# Mutating a minibinder against a nuclear transport factor 2 family protein

The target was a nuclear transport factor 2 family protein from Pseudomonadota.

Target sequence: MSGIKGAPTFCAYRTRKPPMSADSAQACTAVFTAALIRRDIEGALALLTDDVVFFYSNGTAVVGKEAFAALMTASWKVVADYSYSTLDQAWVSETEDAAAAIYSFAWSGRVGEAEVGGGGRGTRVFRKTPGAGWRIAHEHLSTGQWRP

Starting binder: MKKRLTEEELQELADKLFDEFVEEYAKRKGRDSPEDIEEVYDELYEEGYGDFIVDMLRLFFSVV

The two are predicted to dock like this:
Amino acid sequence: MSGIKGAPTFCAYRTRKPPMSADSAQACTAVFTAALIRRDIEGALALLTDDVVFFYSNGTAVVGKEAFAALMTASWKVVADYSYSTLDQAWVSETEDAAAAIYSFAWSGRVGEAEVGGGGRGTRVFRKTPGAGWRIAHEHLSTGQWRP
Amino acid sequence: MKKRLTEEELQELADKLFDEFVEEYAKRKGRDSPEDIEEVYDELYEEGYGDFIVDMLRLFFSVV
């Protein structure tokens, strides 16, 4: 609670349509995660580098924004009531123009009447490009719990 | 949190998800004419996305 302004009249208006940039790796990953929670695919893509690569828990790679977007959008059409969260984030490296974070994730949803879900742990690697801000260049997911 | 599916139910879900993936990918690439969709389907299948989807679903479901 320390440091919280007394009024909830934060920044709602000034960020309704942000440019495709983030001022820090922390802001980048927060905005990207929030976009996934909202199933806002264009908002998520804005926080990825053009050459982004995802390694998934089954050993498969998804290369590029288009494949990622198509996979996520298709998944949201098939899995109802999709929910996603991350926790226990820690920064393992952070420099002026590169960063890496590790975290745990969980998701849930429903296929027909079947409740489904999963989780694991992940690494996000970030790159800052002058003029473009911070973006995710790589995400590597694996099964297993991360407990700091 | 694994739910149980029959092998048939798993395959039906994988087919549905792959079809949706092909449609979305083709749209984003500007290759969504009927002829282009067939080519995109073959390309994504040859790249292993069909097997990827089945493998992902097997991580999320128990199969009976």

Every structure and effect on binding here was computed from a model's assessment of the interface, not measured.

## Methionine in place of Phe21, phenylalanine in place of Ser62

Phe21, in the binder's first helix, rested against target Ala67, Ala70 and Leu71, while Ser62, in its tail, had no stable partner. Methionine and phenylalanine there improved predicted binding, and this variant became the parent sequence.

Met21 kept the same neighbours, Phe62 found no lasting contact, and binder Arg28 gained a salt bridge to target Glu66. Flexible methionine may have fitted the target helix more easily, but neither mutation was tested alone.

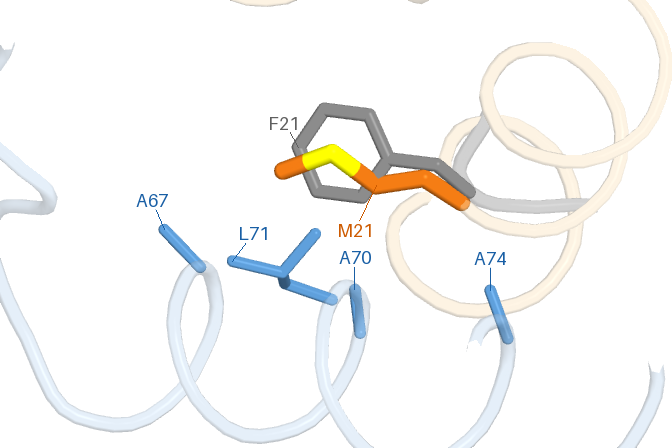
Methionine (orange) in place of Phe21 (gray), with target Ala67, Ala70, Leu71 and Ala74 in blue. Here and below, any dashes link polar atoms that lie close in one sampled model; the discussion ignores those that don't recur across predictions.

## Asparagine in place of Phe60

Asparagine replaced a binder ring that lay against target Trp107. Predicted binding was essentially unchanged, so the parent sequence stayed. Asn60 still touched Trp107, suggesting that this contact did not require an aromatic side chain.

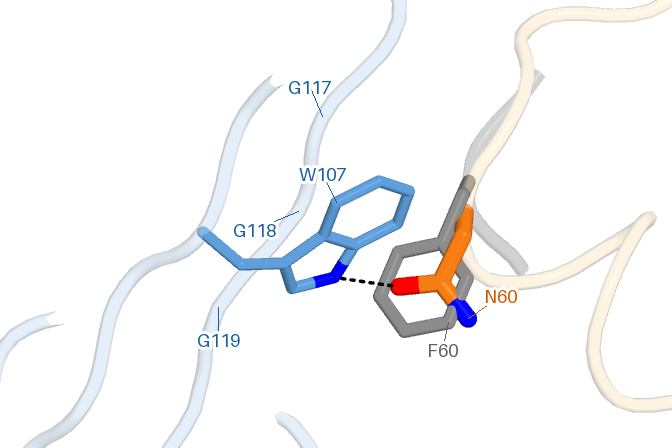
Asparagine in place of Phe60, beside target Trp107 and Gly117.

## Proline in place of Val63

Binder Val63, exchanged here for proline, had no consistent contact with the target. The mutation was predicted to stabilize the complex and was carried forward.

Pro63 found no partner either, and binder Phe52 lost a backbone hydrogen bond to target Asn58, so contacts did not explain the gain. Proline restricts the backbone and perhaps made the tail less floppy.

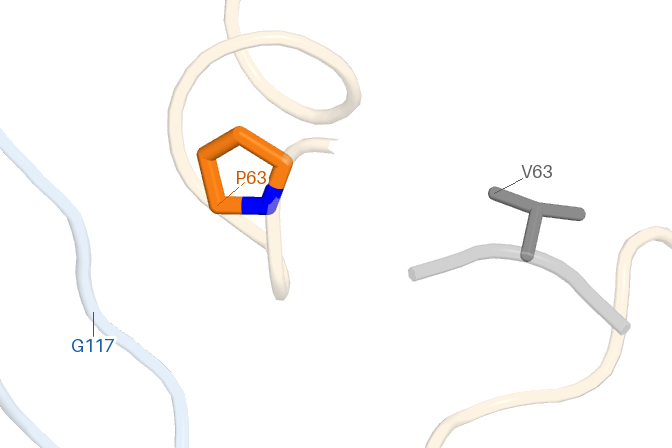
Proline in place of binder Val63 near target Gly117, with the old binder overlaid on the new pose.

## Glutamine in place of Leu59, threonine in place of Phe60

Binder Leu59 touched target Ser57 and Thr143, while binder Phe60 met target Phe105 and Trp107 and shared a backbone hydrogen bond with Gly117. With both made polar, predicted binding was reduced.

The binder shifted, and Gln59 and Thr60 only grazed the target. Since a polar residue had been tolerated at position 60, losing leucine or introducing threonine's branched shape may have been the difficulty.

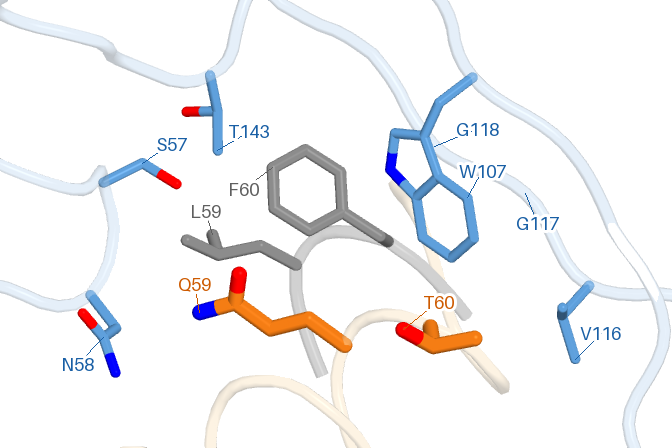
Glutamine in place of Leu59 and threonine in place of Phe60, near target Ser57, Trp107, Gly117 and Thr143.

## Phenylalanine in place of Met21, glutamate in place of Arg28

This variant restored the binder's ring beside target Ala67, Ala70 and Leu71, and reversed the charge of Arg28, which formed salt bridges with target Glu42 and Glu66. Predicted binding fell sharply.

The binder could no longer be placed reliably. Phenylalanine had been accommodated in the starting design, so repulsion between Glu28 and the target's glutamates was the likelier cause.

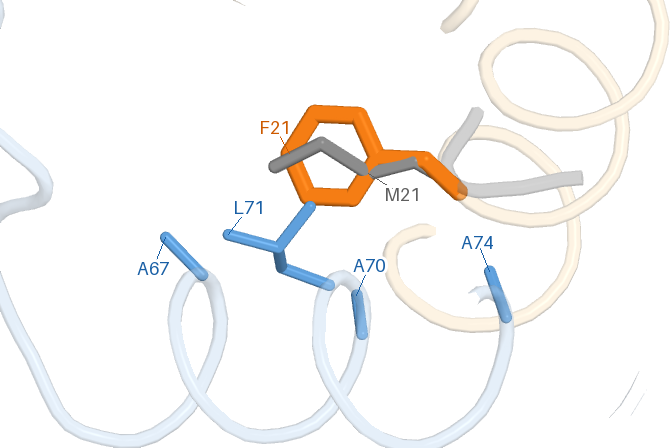
Phenylalanine in place of Met21, with target Ala67, Ala70 and Leu71.

## Proline in place of Glu24, asparagine in place of Phe60

Binder Glu24 lay against target Ala70 and Thr73 and paired with Lys77; binder Phe60 contacted target Phe105, Trp107 and Gly117. Introducing proline and asparagine was predicted to destabilize the complex severely.

In a shifted pose, Pro24 retained only Ala70 and Asn60 only Gly117. Proline lacks the backbone hydrogen that a helix needs, so it probably distorted the first helix as well as removing a salt bridge.

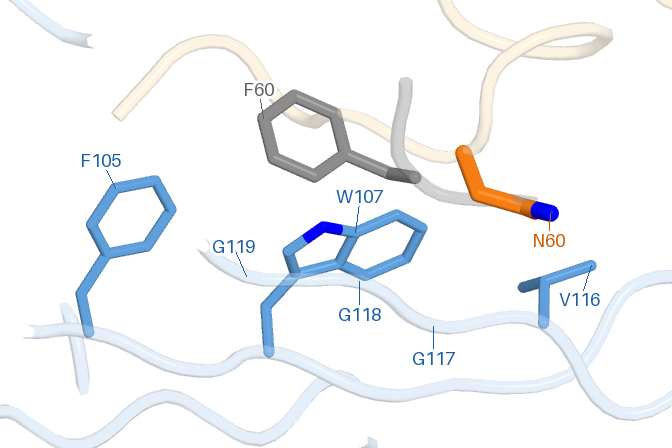
Asparagine in place of Phe60, near target Phe105, Trp107 and Gly117.

## Glutamate in place of Lys2, valine in place of Leu59

The binder's Lys2 touched target Glu115, and its Leu59 reached target Ser57 and Thr143. Glutamate and valine at these positions reduced predicted binding.

The binder moved, and neither new residue held a contact. Glu2 may have been repelled by Glu115, while valine may have been too short to reach leucine's partners.

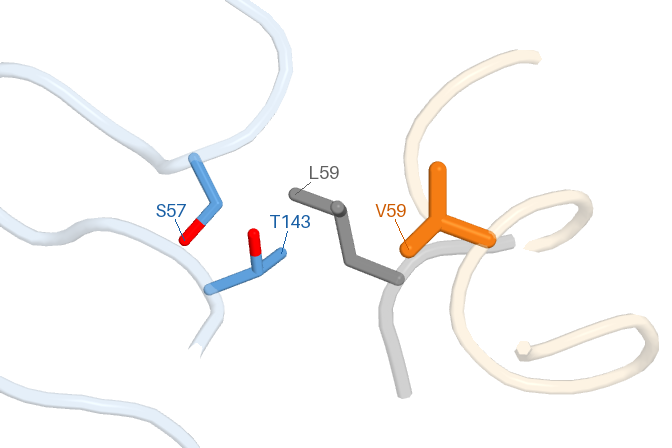
Valine in place of Leu59, with target Ser57 and Thr143.

## Valine in place of Met21, isoleucine in place of Glu24, tyrosine in place of Leu59

Binder Met21 and Glu24 faced the target helix between Ala67 and Lys77, and Leu59 faced target Ser57 and Thr143. Mutating all three was predicted to destabilize the complex.

As the pose changed, Val21 lost Ala67, Ile24 reached target Ala74 but lacked the Lys77 salt bridge, and Tyr59 had no regular partner. Valine and isoleucine branch close to the backbone, which suits helices less well and may have added to the cost.

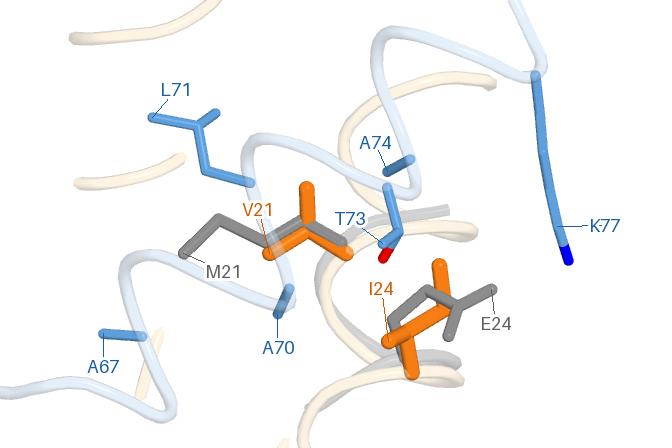
Valine in place of Met21 and isoleucine in place of Glu24, along target Ala67, Ala70, Thr73 and Lys77.

## Isoleucine in place of Tyr49, glutamate in place of Phe52

These mutations removed two rings from the binder's third helix. Tyr49 hydrogen-bonded to the backbone of target Ala61 and Val63, and Phe52 nestled among target Tyr56, Thr60, Val62 and Leu71. Predicted binding was greatly reduced.

The binder shifted and Ile49 lost touch with the target. Glu52 kept Thr60 and made a backbone hydrogen bond to target Asn58, but a charged side chain probably suited this largely nonpolar patch poorly.

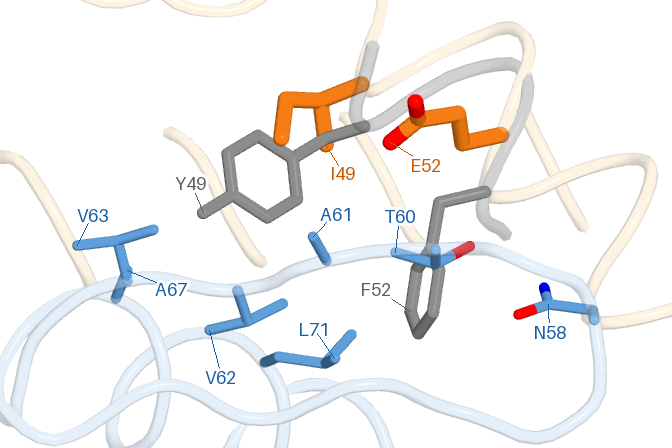
Isoleucine in place of Tyr49 and glutamate in place of Phe52, with target Thr60, Val62, Val63 and Leu71.

## Isoleucine in place of Lys2, proline in place of Phe62

Binder Lys2 lay against target Glu115, while binder Phe62 only brushed target Glu115 and Gly117. The variant carrying isoleucine and proline had reduced predicted binding.

Ile2 touched target Glu115 and Val116, and Pro62 made no persistent contact. These small changes offered little explanation, though consecutive prolines may have constrained the tail unfavorably.

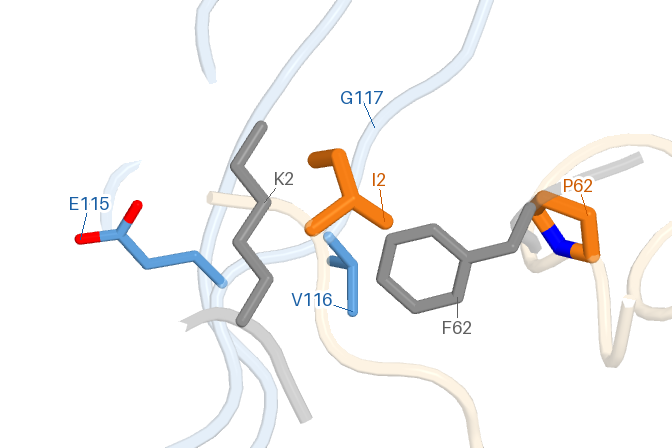
Isoleucine in place of Lys2 and proline in place of Phe62 near target Glu115, Val116 and Gly117, with the old binder overlaid on the new pose.

## Phenylalanine in place of Leu13, alanine in place of Arg28, histidine in place of Phe52

In the parent sequence, Leu13 touched target Val78 and Val111, Arg28 paired with target Glu42 and Glu66, and Phe52 covered the patch around target Val62. Together, the three mutations were predicted to destabilize the complex greatly.

In the altered pose, Phe13 kept only Val111 and Ala28 merely skimmed Glu66. His52 touched target Thr60 and Asn58 but lost Tyr56, Val62 and Leu71. The missing salt bridges and nonpolar packing could both have contributed.

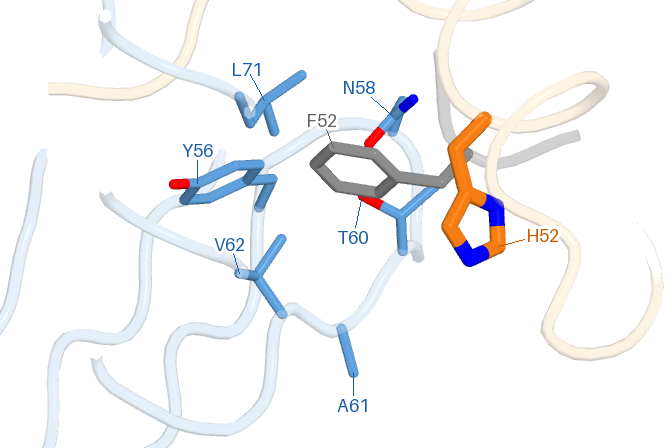
Histidine in place of Phe52, among target Tyr56, Asn58, Thr60, Val62 and Leu71.

## Arginine in place of Lys3, phenylalanine in place of Leu57, asparagine in place of Phe60

On the binder, Lys3 brushed target Ala114 and Glu115, Leu57 had no stable partner, and Phe60 met target Phe105, Trp107 and Gly117. Predicted binding improved with these mutations, and all three entered the parent sequence.

Arg3 and Phe57 made only glancing contacts, and Asn60 hydrogen-bonded to the Gly117 backbone. The binder also repositioned, bringing its Phe61 against target Tyr56 and Asn58, and its Phe62 against target Met72. This closer engagement of the tail plausibly explained the gain, although no single mutation could be credited.

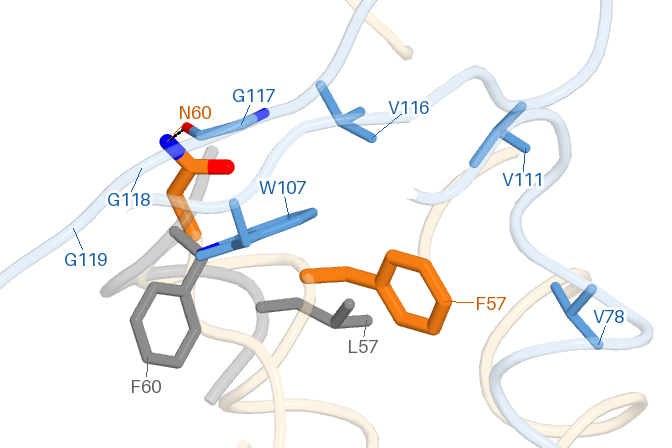
Phenylalanine in place of Leu57 and asparagine in place of Phe60, with target Val78, Trp107, Val111 and Gly117.

## Leucine in place of Glu20

Leucine replaced a binder glutamate that touched target Ala74 and formed a salt bridge with Lys77. Predicted binding stayed about the same, and the mutation was not kept. Leu20 rested against both residues, so nonpolar contact may have offset the lost charge pair.

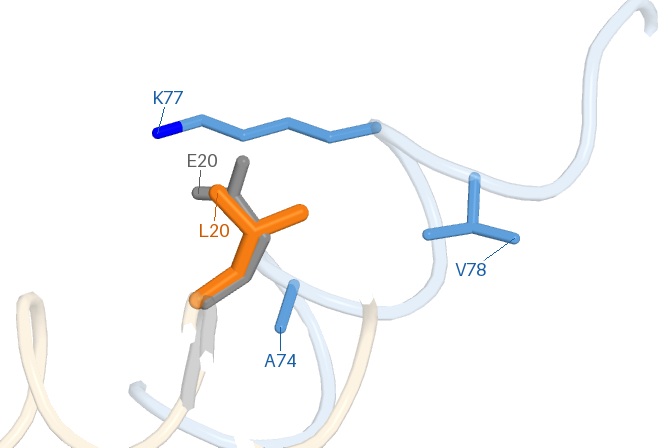
Leucine in place of Glu20, beside target Ala74 and Lys77.

## Alanine in place of Arg28, tyrosine in place of Phe62

Binder Arg28 paired with target Glu42, and binder Phe62 now sat among target Met72, Ser75, Trp76, Val79, Tyr82 and Trp107. Alanine and tyrosine brought a large drop in predicted binding.

Ala28 touched target Glu66 but could form no salt bridge, and Tyr62 held none of the pocket contacts. Its added hydroxyl may have been costly to bury, though the loss of arginine could also have driven the result.

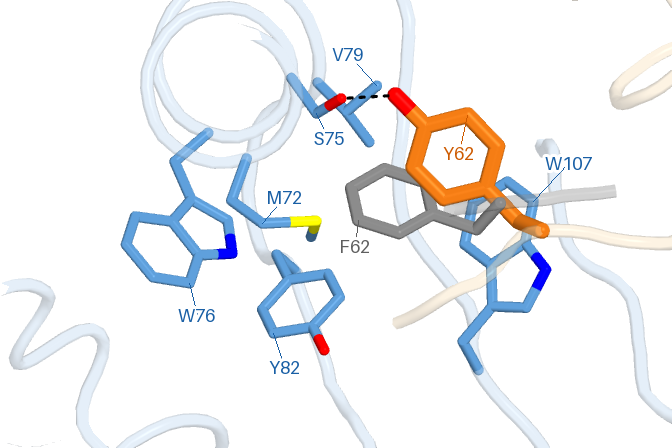
Tyrosine in place of Phe62, with target Met72, Trp76, Tyr82 and Trp107.

## Glutamate in place of Arg28, aspartate in place of Phe52

Acidic residues replaced binder Arg28, the partner of target Glu42, and binder Phe52, which lay on target Tyr56, Thr60, Val62 and Leu71. The complex was predicted to be strongly destabilized.

Glu28 contacted target Glu66 and the Ala70 backbone, and Asp52 hydrogen-bonded to target Asn58 and Thr60. These polar contacts apparently could not replace a salt bridge and a well-packed ring.

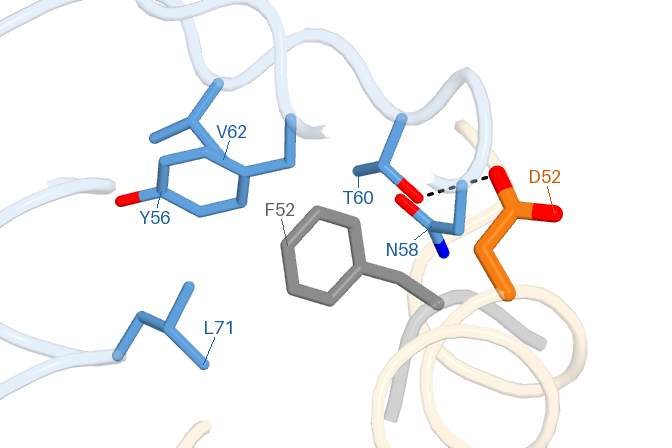
Aspartate in place of Phe52, near target Tyr56, Asn58, Thr60, Val62 and Leu71.

## Glutamate in place of Lys16, isoleucine in place of Phe61

The binder's Lys16 touched target Val78, and its Phe61 touched target Tyr56 and Asn58. Glutamate and isoleucine were together predicted to stabilize the complex, and both were retained.

Each kept its predecessor's partners. Binder Asn60 traded its hydrogen bond to target Gly117 for a backbone one to Trp107, and binder Phe52 gained contact with target Asn58. The smaller isoleucine may have let the tail settle, or Glu16 may have complemented nearby target Lys77.

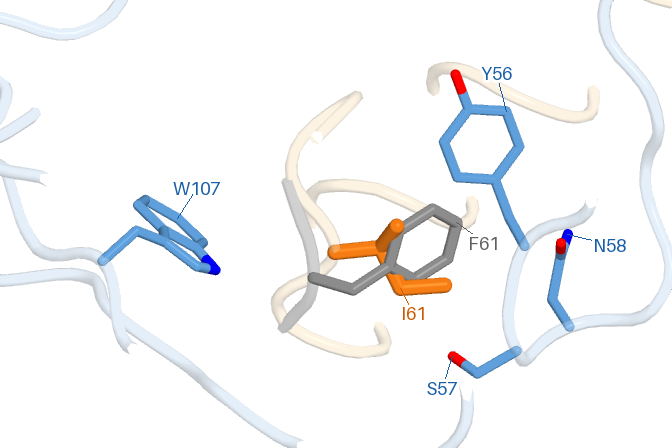
Isoleucine in place of Phe61, with target Tyr56, Asn58 and Trp107.

## Methionine in place of Leu17

Binder Leu17 sat against target Ala74, Ser75 and Val78. Methionine here reduced predicted binding. It reached the same residues, although binder Ile61 lost target Tyr56. The contacts gave no clear explanation; perhaps the more compact leucine fitted better.

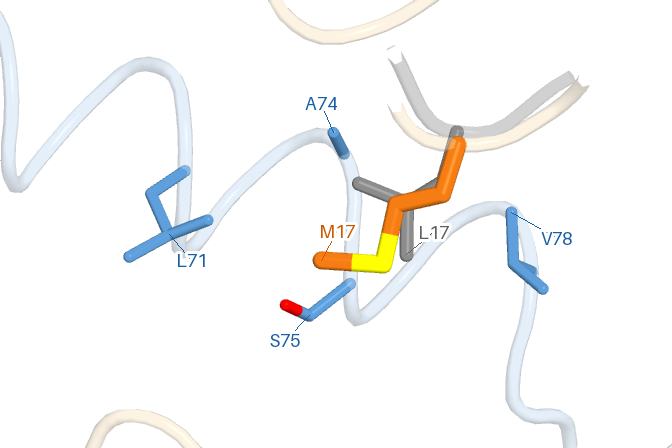
Methionine in place of Leu17, facing target Ala74, Ser75 and Val78.

## Isoleucine in place of Lys2, methionine in place of Leu17

The same mutation beside target Ala74, Ser75 and Val78 was combined with isoleucine in place of binder Lys2, which by now formed a salt bridge with target Glu115. The pair was predicted to destabilize the complex.

Met17 kept leucine's neighbours, and Ile2 touched Glu115 without pairing charges. Methionine alone had already been unfavorable, so any cost of losing lysine remained uncertain.

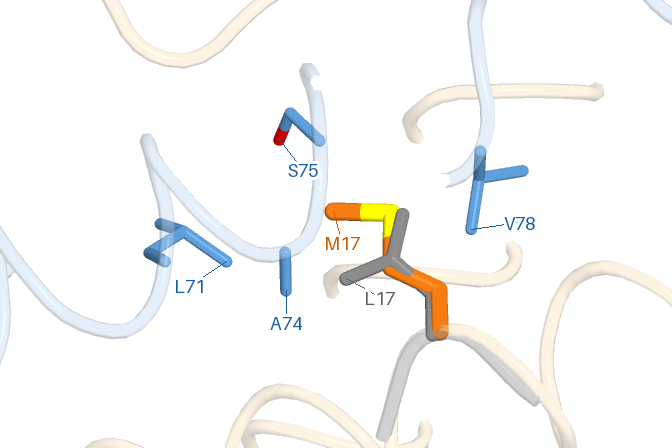
Methionine in place of Leu17, with target Leu71, Ala74, Ser75 and Val78.

## The best design and what the predictions favored

The best design was the variant that introduced Glu16 and Ile61, and it also carried Arg3, Met21, Phe57, Asn60, Phe62 and Pro63. Its interface was modelled with confidence, and its predicted binding was far better than at the start.

Final binder: MKRRLTEEELQELADELFDEMVEEYAKRKGRDSPEDIEEVYDELYEEGYGDFIVDMFRLNIFPV

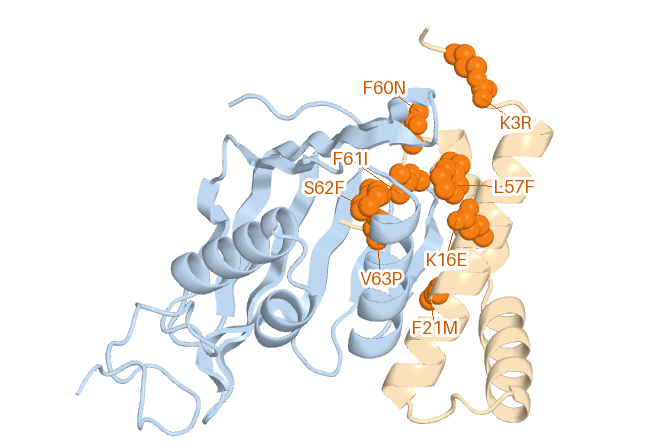
The whole final complex, with the target pale blue, the binder pale orange and side chains that differ from the start as orange spheres.

Along the binder's first helix, the predictions favored nonpolar side chains against the target helix from Ala67 to Val78: leucine rather than methionine at position 17 and, less certainly, methionine at 21. Complementary charges flanked them, with binder Arg28 meeting target Glu42 and binder Glu24 meeting target Lys77, although position 20 tolerated leucine.

They also favored phenylalanine at binder position 52, over target Tyr56, Val62 and Leu71. Every variant that replaced Phe52 or Arg28 had much weaker predicted binding, though always alongside other mutations. Polar residues at 52, alanine or glutamate at 28, and proline within the first helix therefore looked best avoided.

In the binder's tail, the favored arrangement had Asn60 making a backbone hydrogen bond to target Trp107, Ile61 and Pro63 against target Tyr56, and Val64 reaching target Leu36, Phe68, Met72 and Tyr84. At its centre, the predictions tentatively favored phenylalanine over tyrosine at position 62, placing a nonpolar ring in the target pocket lined by Met72, Trp76, Tyr82 and Trp107.